A tryptophan sat in a loop at this binding site, offering a broad aromatic surface amid many acidic side chains. It belonged to the target, thioredoxin-like protein 2 from Plasmodiidae.

Target sequence: MFFLQNLKKITHPKYLCTTIRRNVYTELNKIDDYLSKVNGNKLVVAQFGASWCAPCKKMKPVIEKLGEDNDNIESLYIDIDEFPELGENEDINELPTILLRKNGKYLDKIIGMNESDLIKAVEKHQSD

Starting binder, a helical minibinder of 81 residues: ETWPQRNARGFRMLYRLFLRHGAGSAESRREFQPVVRRIIRVHREYLREVLRTGTASAEEIRQTRALIAEEERVLRELEAQ

Here is the predicted structure of the unmutated complex.
């Protein structure tokens, strides 16, 4: 993640190595996918987490099930080890943090492993 | 803002989150080590490439070396626990 802005500068053939080039392409696609969905019409439920964060791992299937059960919800998991620039841009200071976004707008933020607050926020923001 | 300045800011944000949410757990400390090793590897590869191609200023090279040293210090502290 924290390579993204500089990765555009290093996509020039003279600056690339195989490992850096592969990582740049993968990261740009995932960032573009996040931005596309946040600007879309569905309620985005995006969890920011990390592999070393035990509550994040426990919350991940909860987020996944929300998206699986609701065609109007786009559930995403953002690994801050891989995408620290998204974490910085979204001002993530706690883990896990779940952002609710829709139509390019910030709607809500749930901090920590709090399924009850998450469900309440989703119900609140699913109505247009 | 230079490549090494941006990456230093990113690493420090990540480490702050680890200190808050992971440092108290032995399992989390073990799981964070490969993350730091990967970051060091990527930053060393960047350094080798810009040295090979002559595409970074002396200041950027100095900043990149300092960042890697900071990351290596963090890894040594994790491994000592």
């Amino acid at each position: 993640m924290f390579f993204l802005q500089n990765l555009k500068k290093i996509t020039h053939p003279k600056y690339l190595c195989t490992t850096i080039r592969r990582n740049v392409y993968t990261e740009l696609n995932k960032i573009d996918d996040y931005l596309s969905k946040v600007n879309g019409n569905k309620l985005v439920v995006a969890q920011f987490g990390a592999s070393w964060c035990a509550p994040c791992k426990k919350m991940k299937p909860v987020i996944e099930k929300l998206g699986e059960d609701n065609d109007n919800i786009e559930s995403l998991y953002i690994d801050i080890d891989e995408f620290p620039e998204l974490g910085e841009n979204e001002d993530i200071n706690e883990l896990p943090t779940i952002l609710l976004r829709k139509n390019g707008k910030y709607l809500d933020k749930i901090i920590g492993m709090n399924e009850s607050d998450l469900i309440k926020a989703v119900e609140k923001h699913q109505s247009d | 803002e230079t490549w090494p300045q941006r990456n230093a800011r990113g690493f420090r944000m990540l480490y702050r989150l680890f200190l808050r949410h992971g440092a108290g757990s032995a399992e989390s400390r073990r799981e964070f080590q490969p993350v730091v090793r990967r970051i060091i590897r990527v930053h060393r590869e960047y350094l080798r490439e810009v040295l090979r191609t002559g595409t970074a200023s002396a200041e950027e090279i100095r900043q990149t070396r300092a960042l890697i040293a900071e990351e290596e210090r963090v890894l040594r502290e994790l491994e000592a626990q």

All structures and outcomes here came from a structural model, so they are plausible predictions that no measurement has confirmed.

At the outset, binder F18, S28, E31 and F32 surrounded that tryptophan, target W52. The binder's first helix also ran along the target from I80 to L95. Each candidate was made from the best design so far and compared with it.

## Candidate 1: R9Y

R9Y, in the first helix, reduced predicted binding and was dropped. Arginine had formed a salt bridge with target E88. Tyrosine still lay against that glutamate, but the pose shifted, and the missing positive charge probably mattered.

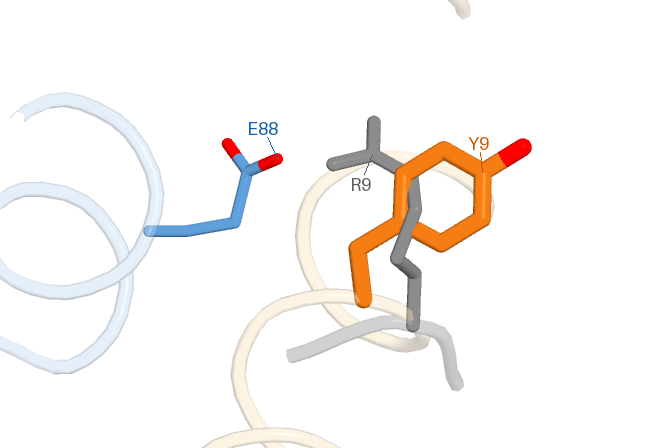
R9Y is shown with the old side chain in gray, the new one in orange and target E88 in blue. Only one of the repeated predictions is pictured each time, with dashes for its possible hydrogen bonds; the text follows the consensus of the predictions, so the two can differ.

## Candidate 2: G10S

With G10S, computed binding went up, and the edit was kept. This first-helix glycine had only grazed target P84. Serine rested against the proline and hydrogen-bonded to target E88, suggesting that a small hydroxyl-bearing side chain suited the gap.

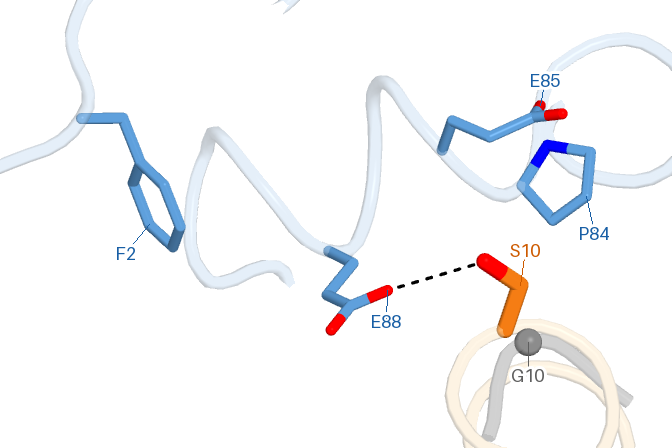
G10S is shown with target F2, P84, E85 and E88.

## Candidate 3: V42F

V42F ranked better and was carried forward with G10S. Valine, in the second helix, had made no lasting contact, whereas phenylalanine reached target I20 and N23. Binder R6 also settled against target E85, among other changes, so the gain need not have come from the ring's own packing.

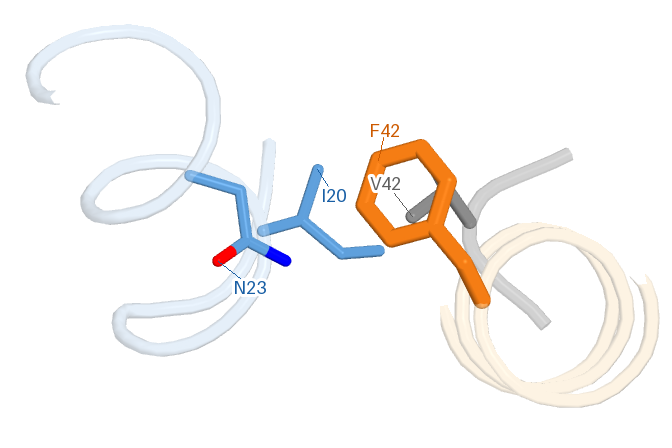
V42F appears beside target I20 and N23.

## Candidate 4: L17E/E31S

L17E/E31S was a far poorer predicted binder and was discarded. Binder L17 had nestled among target I80, N93, E94 and L95, while binder E31 had touched target W52 and paired with target K57. The edited binder could not be placed reliably. Burying a carboxylate or losing the salt bridge could each have been responsible.

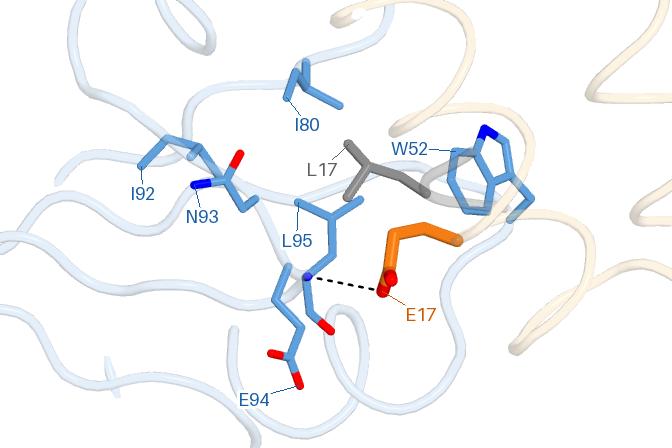
L17E is shown among target W52, I80 and I92 through L95.

## Candidate 5: R6Y/L14F

Computed binding went down sharply with R6Y/L14F, and neither edit stayed. Binder R6 had contacted target I10 and formed a salt bridge with target E85; binder L14 had covered target I80 and D81. No dependable pose emerged, leaving lost charge and crowding by the larger phenylalanine as possible causes.

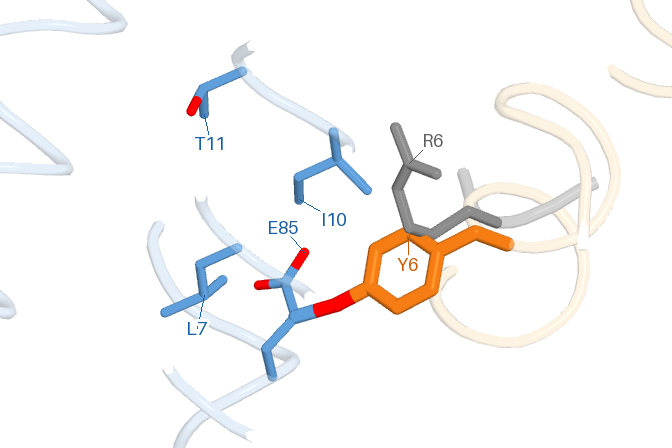
R6Y is drawn with target L7, I10, T11 and E85.

## Candidate 6: R9N/E49D

R9N/E49D ranked far worse and was set aside. The short, neutral asparagine lost the salt bridge to target E88. On the second helix, aspartate exchanged contact with target C17 for salt bridges to target K14 and R21 and a hydrogen bond to target Y15. These apparently did not offset the losses, which included the bridge from binder R6 to target E85.

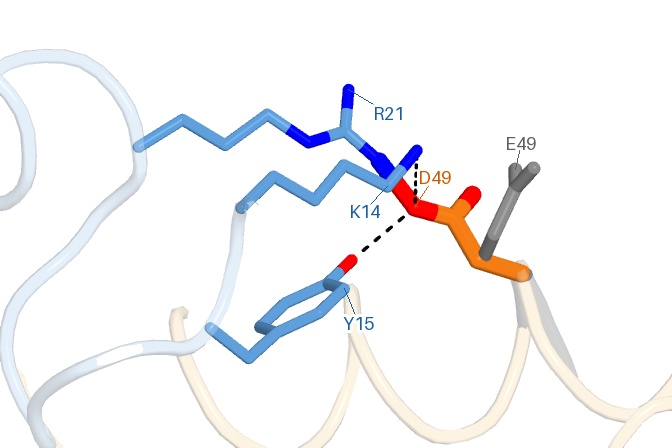
E49D is shown near target K14, Y15 and R21, with the old binder overlaid on the new pose.

## Candidate 7: L17I/F18E

L17I/F18E was predicted to diminish binding greatly and was rejected. Isoleucine kept most of leucine's neighbours but traded target I80 for W52. Glutamate still touched target W52, placing a charge where an aromatic ring had been. That seemed a poor match for tryptophan, although neither edit was tested alone.

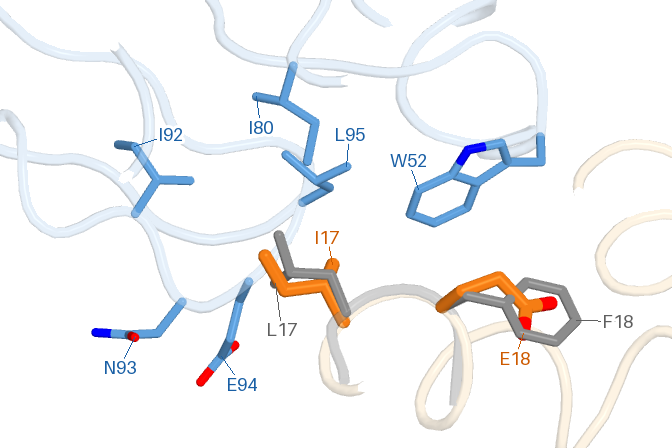
L17I/F18E appears with target W52, I80 and I92 through L95.

## Candidate 8: H21Y

H21Y gave a poorer predicted binder and was not retained. Like the first-helix histidine, tyrosine hydrogen-bonded to target E94 and the backbone of target L95, and it added contact with target W52. These local contacts did not explain the decline, though farther away binder R6 lost its hold on target E85.

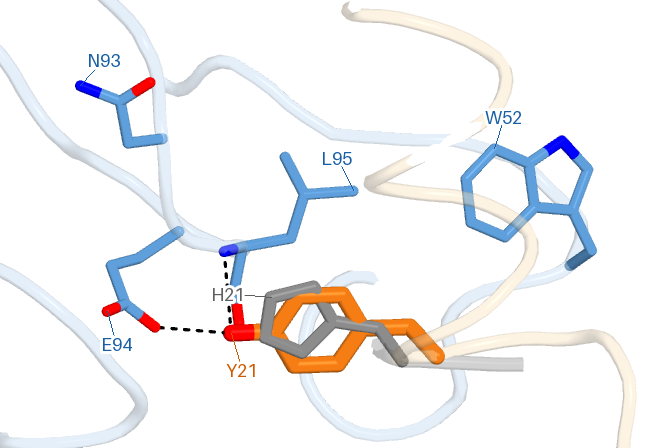
H21Y is shown beside target W52, N93, E94 and L95.

## Candidate 9: R20Q/E31Y

Predicted binding was much reduced by R20Q/E31Y, so both edits were dropped. Glutamine gave up arginine's salt bridge to target E94 and hydrogen bond to the backbone of target N93. Tyrosine stayed against target W52 but lost the bridge to target K57, and the pose moved. Removing a charge pair from each helix was the likely cost.

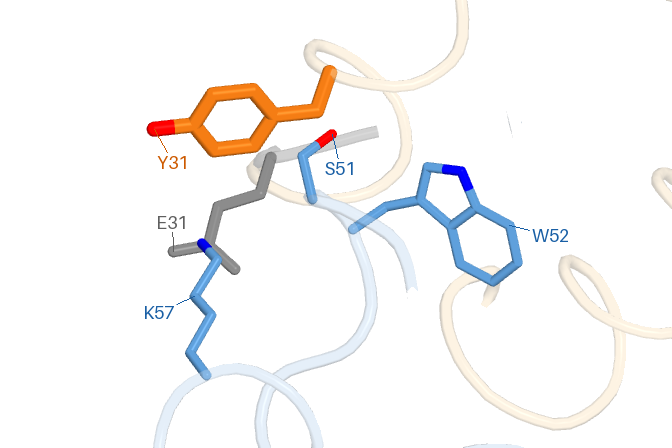
E31Y is drawn with target S51, W52 and K57.

## Candidate 10: F42A

F42A left predicted binding essentially unchanged, and phenylalanine stayed. Alanine lost target I20 and N23 and merely brushed target T18. The binder shifted, and its R38 gained a salt bridge to target E82, perhaps compensating. The ring therefore seemed dispensable, despite its earlier advantage over valine.

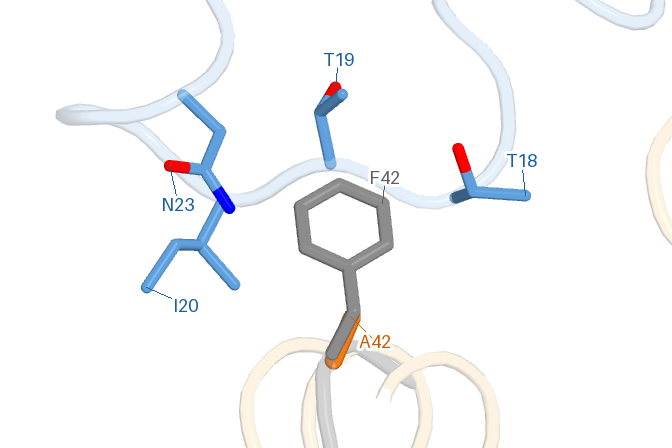
F42A appears with target T18, T19, I20 and N23.

## Candidate 11: G22M

G22M ranked worse and was discarded. The first-helix glycine had scarcely met target W52, while methionine reached target W52, C53 and P55. However, neighbouring binder H21 lost its hydrogen bonds to target E94 and L95, suggesting that the added bulk displaced more useful interactions.

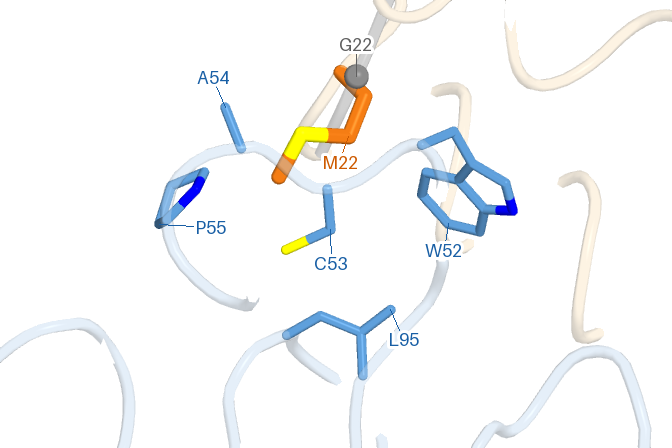
G22M is shown with target W52, C53, A54, P55 and L95.

## Candidate 12: R6H

Computed binding went down steeply with R6H, which was rejected. Histidine still touched target E85 but lost the salt bridge and the contact with target I10, and the pose changed. This single edit suggested that arginine's reach and charge mattered early in the first helix.

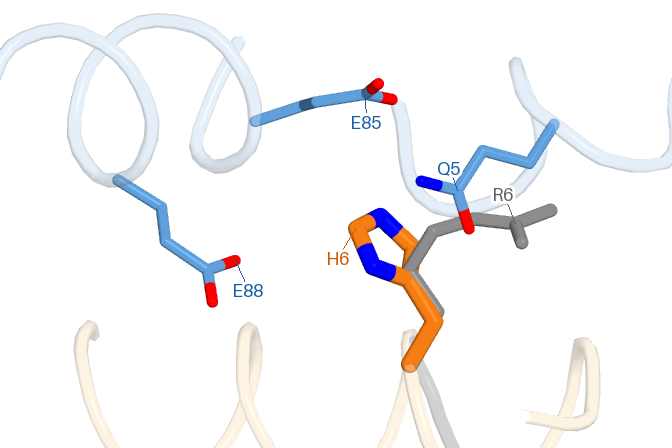
R6H is shown near target Q5, E85 and E88, with the old binder overlaid on the new pose.

## Candidate 13: S28D

S28D made a much poorer predicted binder and was not kept. The second-helix serine had hydrogen-bonded to the backbone of target W52. Aspartate remained against the tryptophan without that bond, plausibly because a carboxylate cannot donate one. Binder R6 also lost its bridge to target E85.

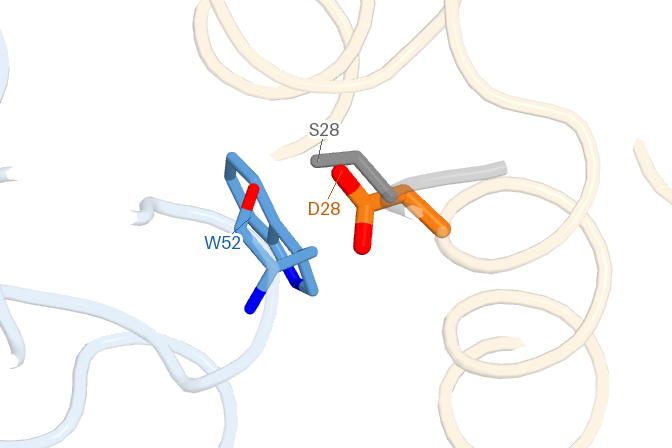
S28D appears beside target W52.

## Candidate 14: R16Y/F42W

R16Y/F42W was predicted to diminish binding and was dropped. Binder R16 had lacked a steady partner, and tyrosine only skimmed target N93. Tryptophan lost phenylalanine's contact with target I20 and hardly reached target N23. Neither large ring packed well, and binder R6 and R20 lost polar contacts, possibly explaining the decline.

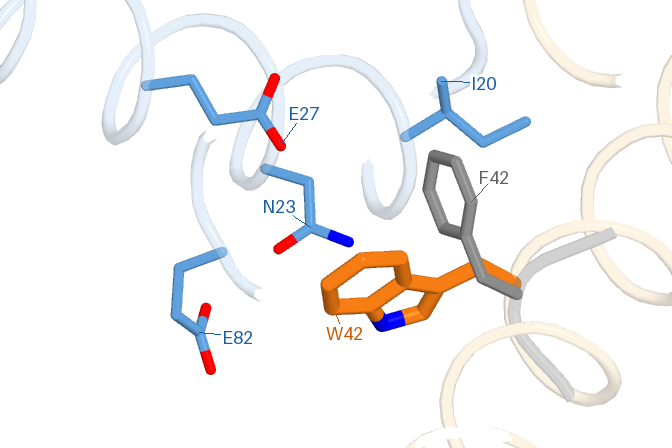
F42W is drawn with target I20, N23, E27 and E82.

## Candidate 15: S10D/V35I

S10D/V35I ranked far worse and was set aside. In the shifted pose, aspartate lost serine's contacts with target P84 and E88, and isoleucine lost valine's contact with target D81. Repulsion between aspartate and the acidic surface was plausible, but could not be separated from the effect of the larger isoleucine.

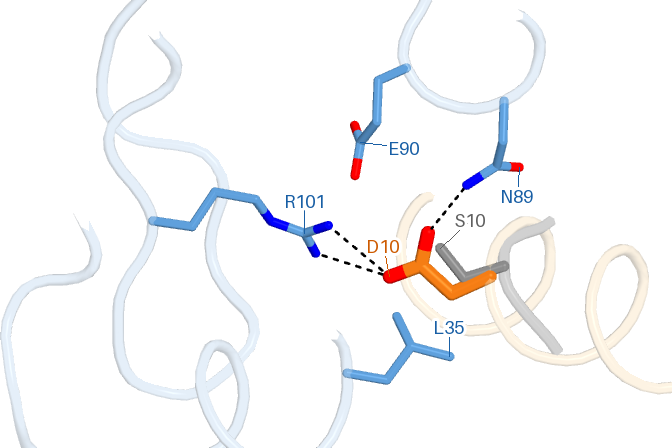
S10D is shown with target L35, N89, E90 and R101, with the old binder overlaid on the new pose.

## Candidate 16: M13Y/A58P

M13Y/A58P improved predicted binding, and both edits joined the best design so far. Methionine had touched target P84 and E88. Tyrosine kept those, added target I80 and G87, and hydrogen-bonded to the target backbone at G87 and I92. Position 58, in the third helix, made no steady contact before or after. The contacts pointed toward tyrosine's ring and hydroxyl, though a contribution from proline could not be excluded.

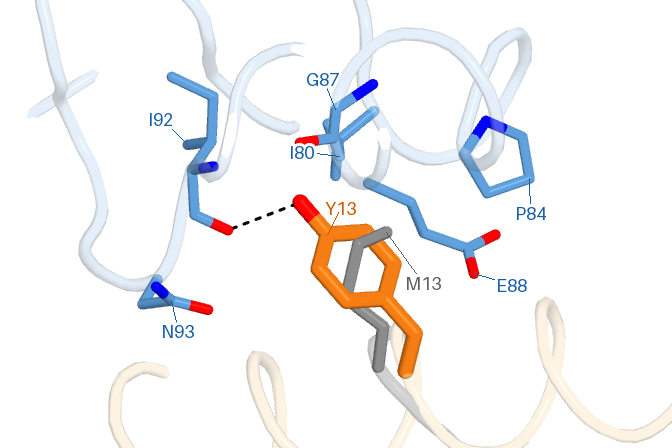
M13Y appears among target I80, P84, G87, E88, I92 and N93.

## Candidate 17: F18I/R20N

F18I/R20N strongly reduced predicted binding and was rejected. Isoleucine still met target W52, though without an aromatic face. Asparagine lost arginine's bonds to target N93 and E94, and binder H21 also lost its hydrogen bond to target E94. As in candidate 9, shortening and neutralizing position 20 probably contributed, but again a second edit came with it.

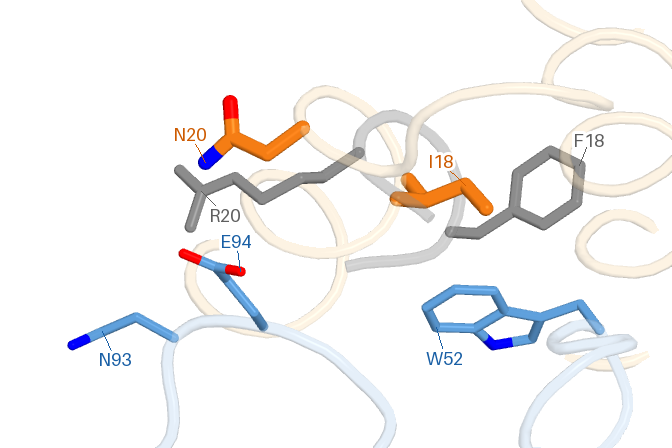
F18I/R20N is shown with target W52, N93 and E94.

## Candidate 18: E27M/Y46W

E27M/Y46W ranked about the same and was not adopted. On the second helix, methionine lost glutamate's faint contact with target K57, while tryptophan, like tyrosine, only grazed target I20. Both positions appeared peripheral.

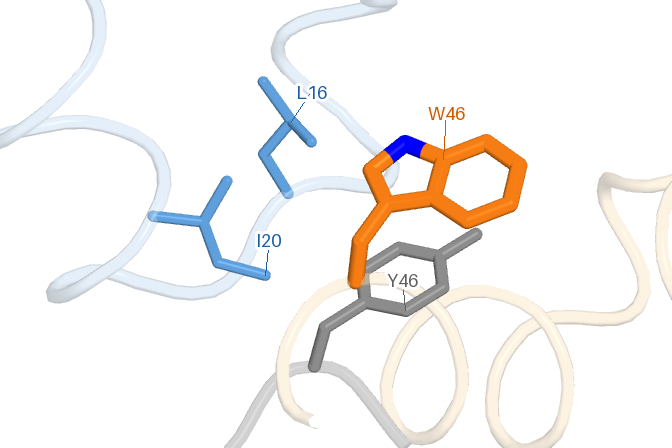
Y46W is drawn beside target L16 and I20.

## The resulting design

The best design overall was candidate 16, carrying G10S/M13Y/V42F/A58P. It was a far better predicted binder than the start, with a confidently modelled interface.

Final sequence: ETWPQRNARSFRYLYRLFLRHGAGSAESRREFQPVVRRIIRFHREYLREVLRTGTASPEEIRQTRALIAEEERVLRELEAQ

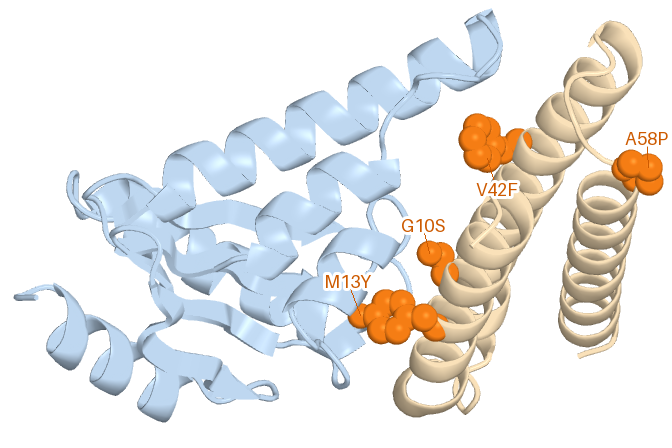
The whole final complex is shown with the target pale blue, the binder pale orange and side chains that differ from the start as orange spheres.

Along the target's acidic stretch, the predictions favored arginines at binder positions 6, 9 and 20, paired with target E85, E88 and E94. Between them, they favored a small hydrogen-bonding serine at 10 and a design with tyrosine at 13 reaching the target backbone. Binder L14 and L17 covered target I80, while binder H21 bonded to target E94 and L95.

Around target W52, the favored binder kept aromatic F18 and F32, serine at 28 and a glutamate at 31 paired with target K57. Binder position 42 accepted phenylalanine or alanine, and positions 27 and 46 seemed tolerant. The predictions disfavored designs that removed the paired arginines, introduced acids at binder positions 10, 17, 18 or 28, or added bulk at 21 or 22.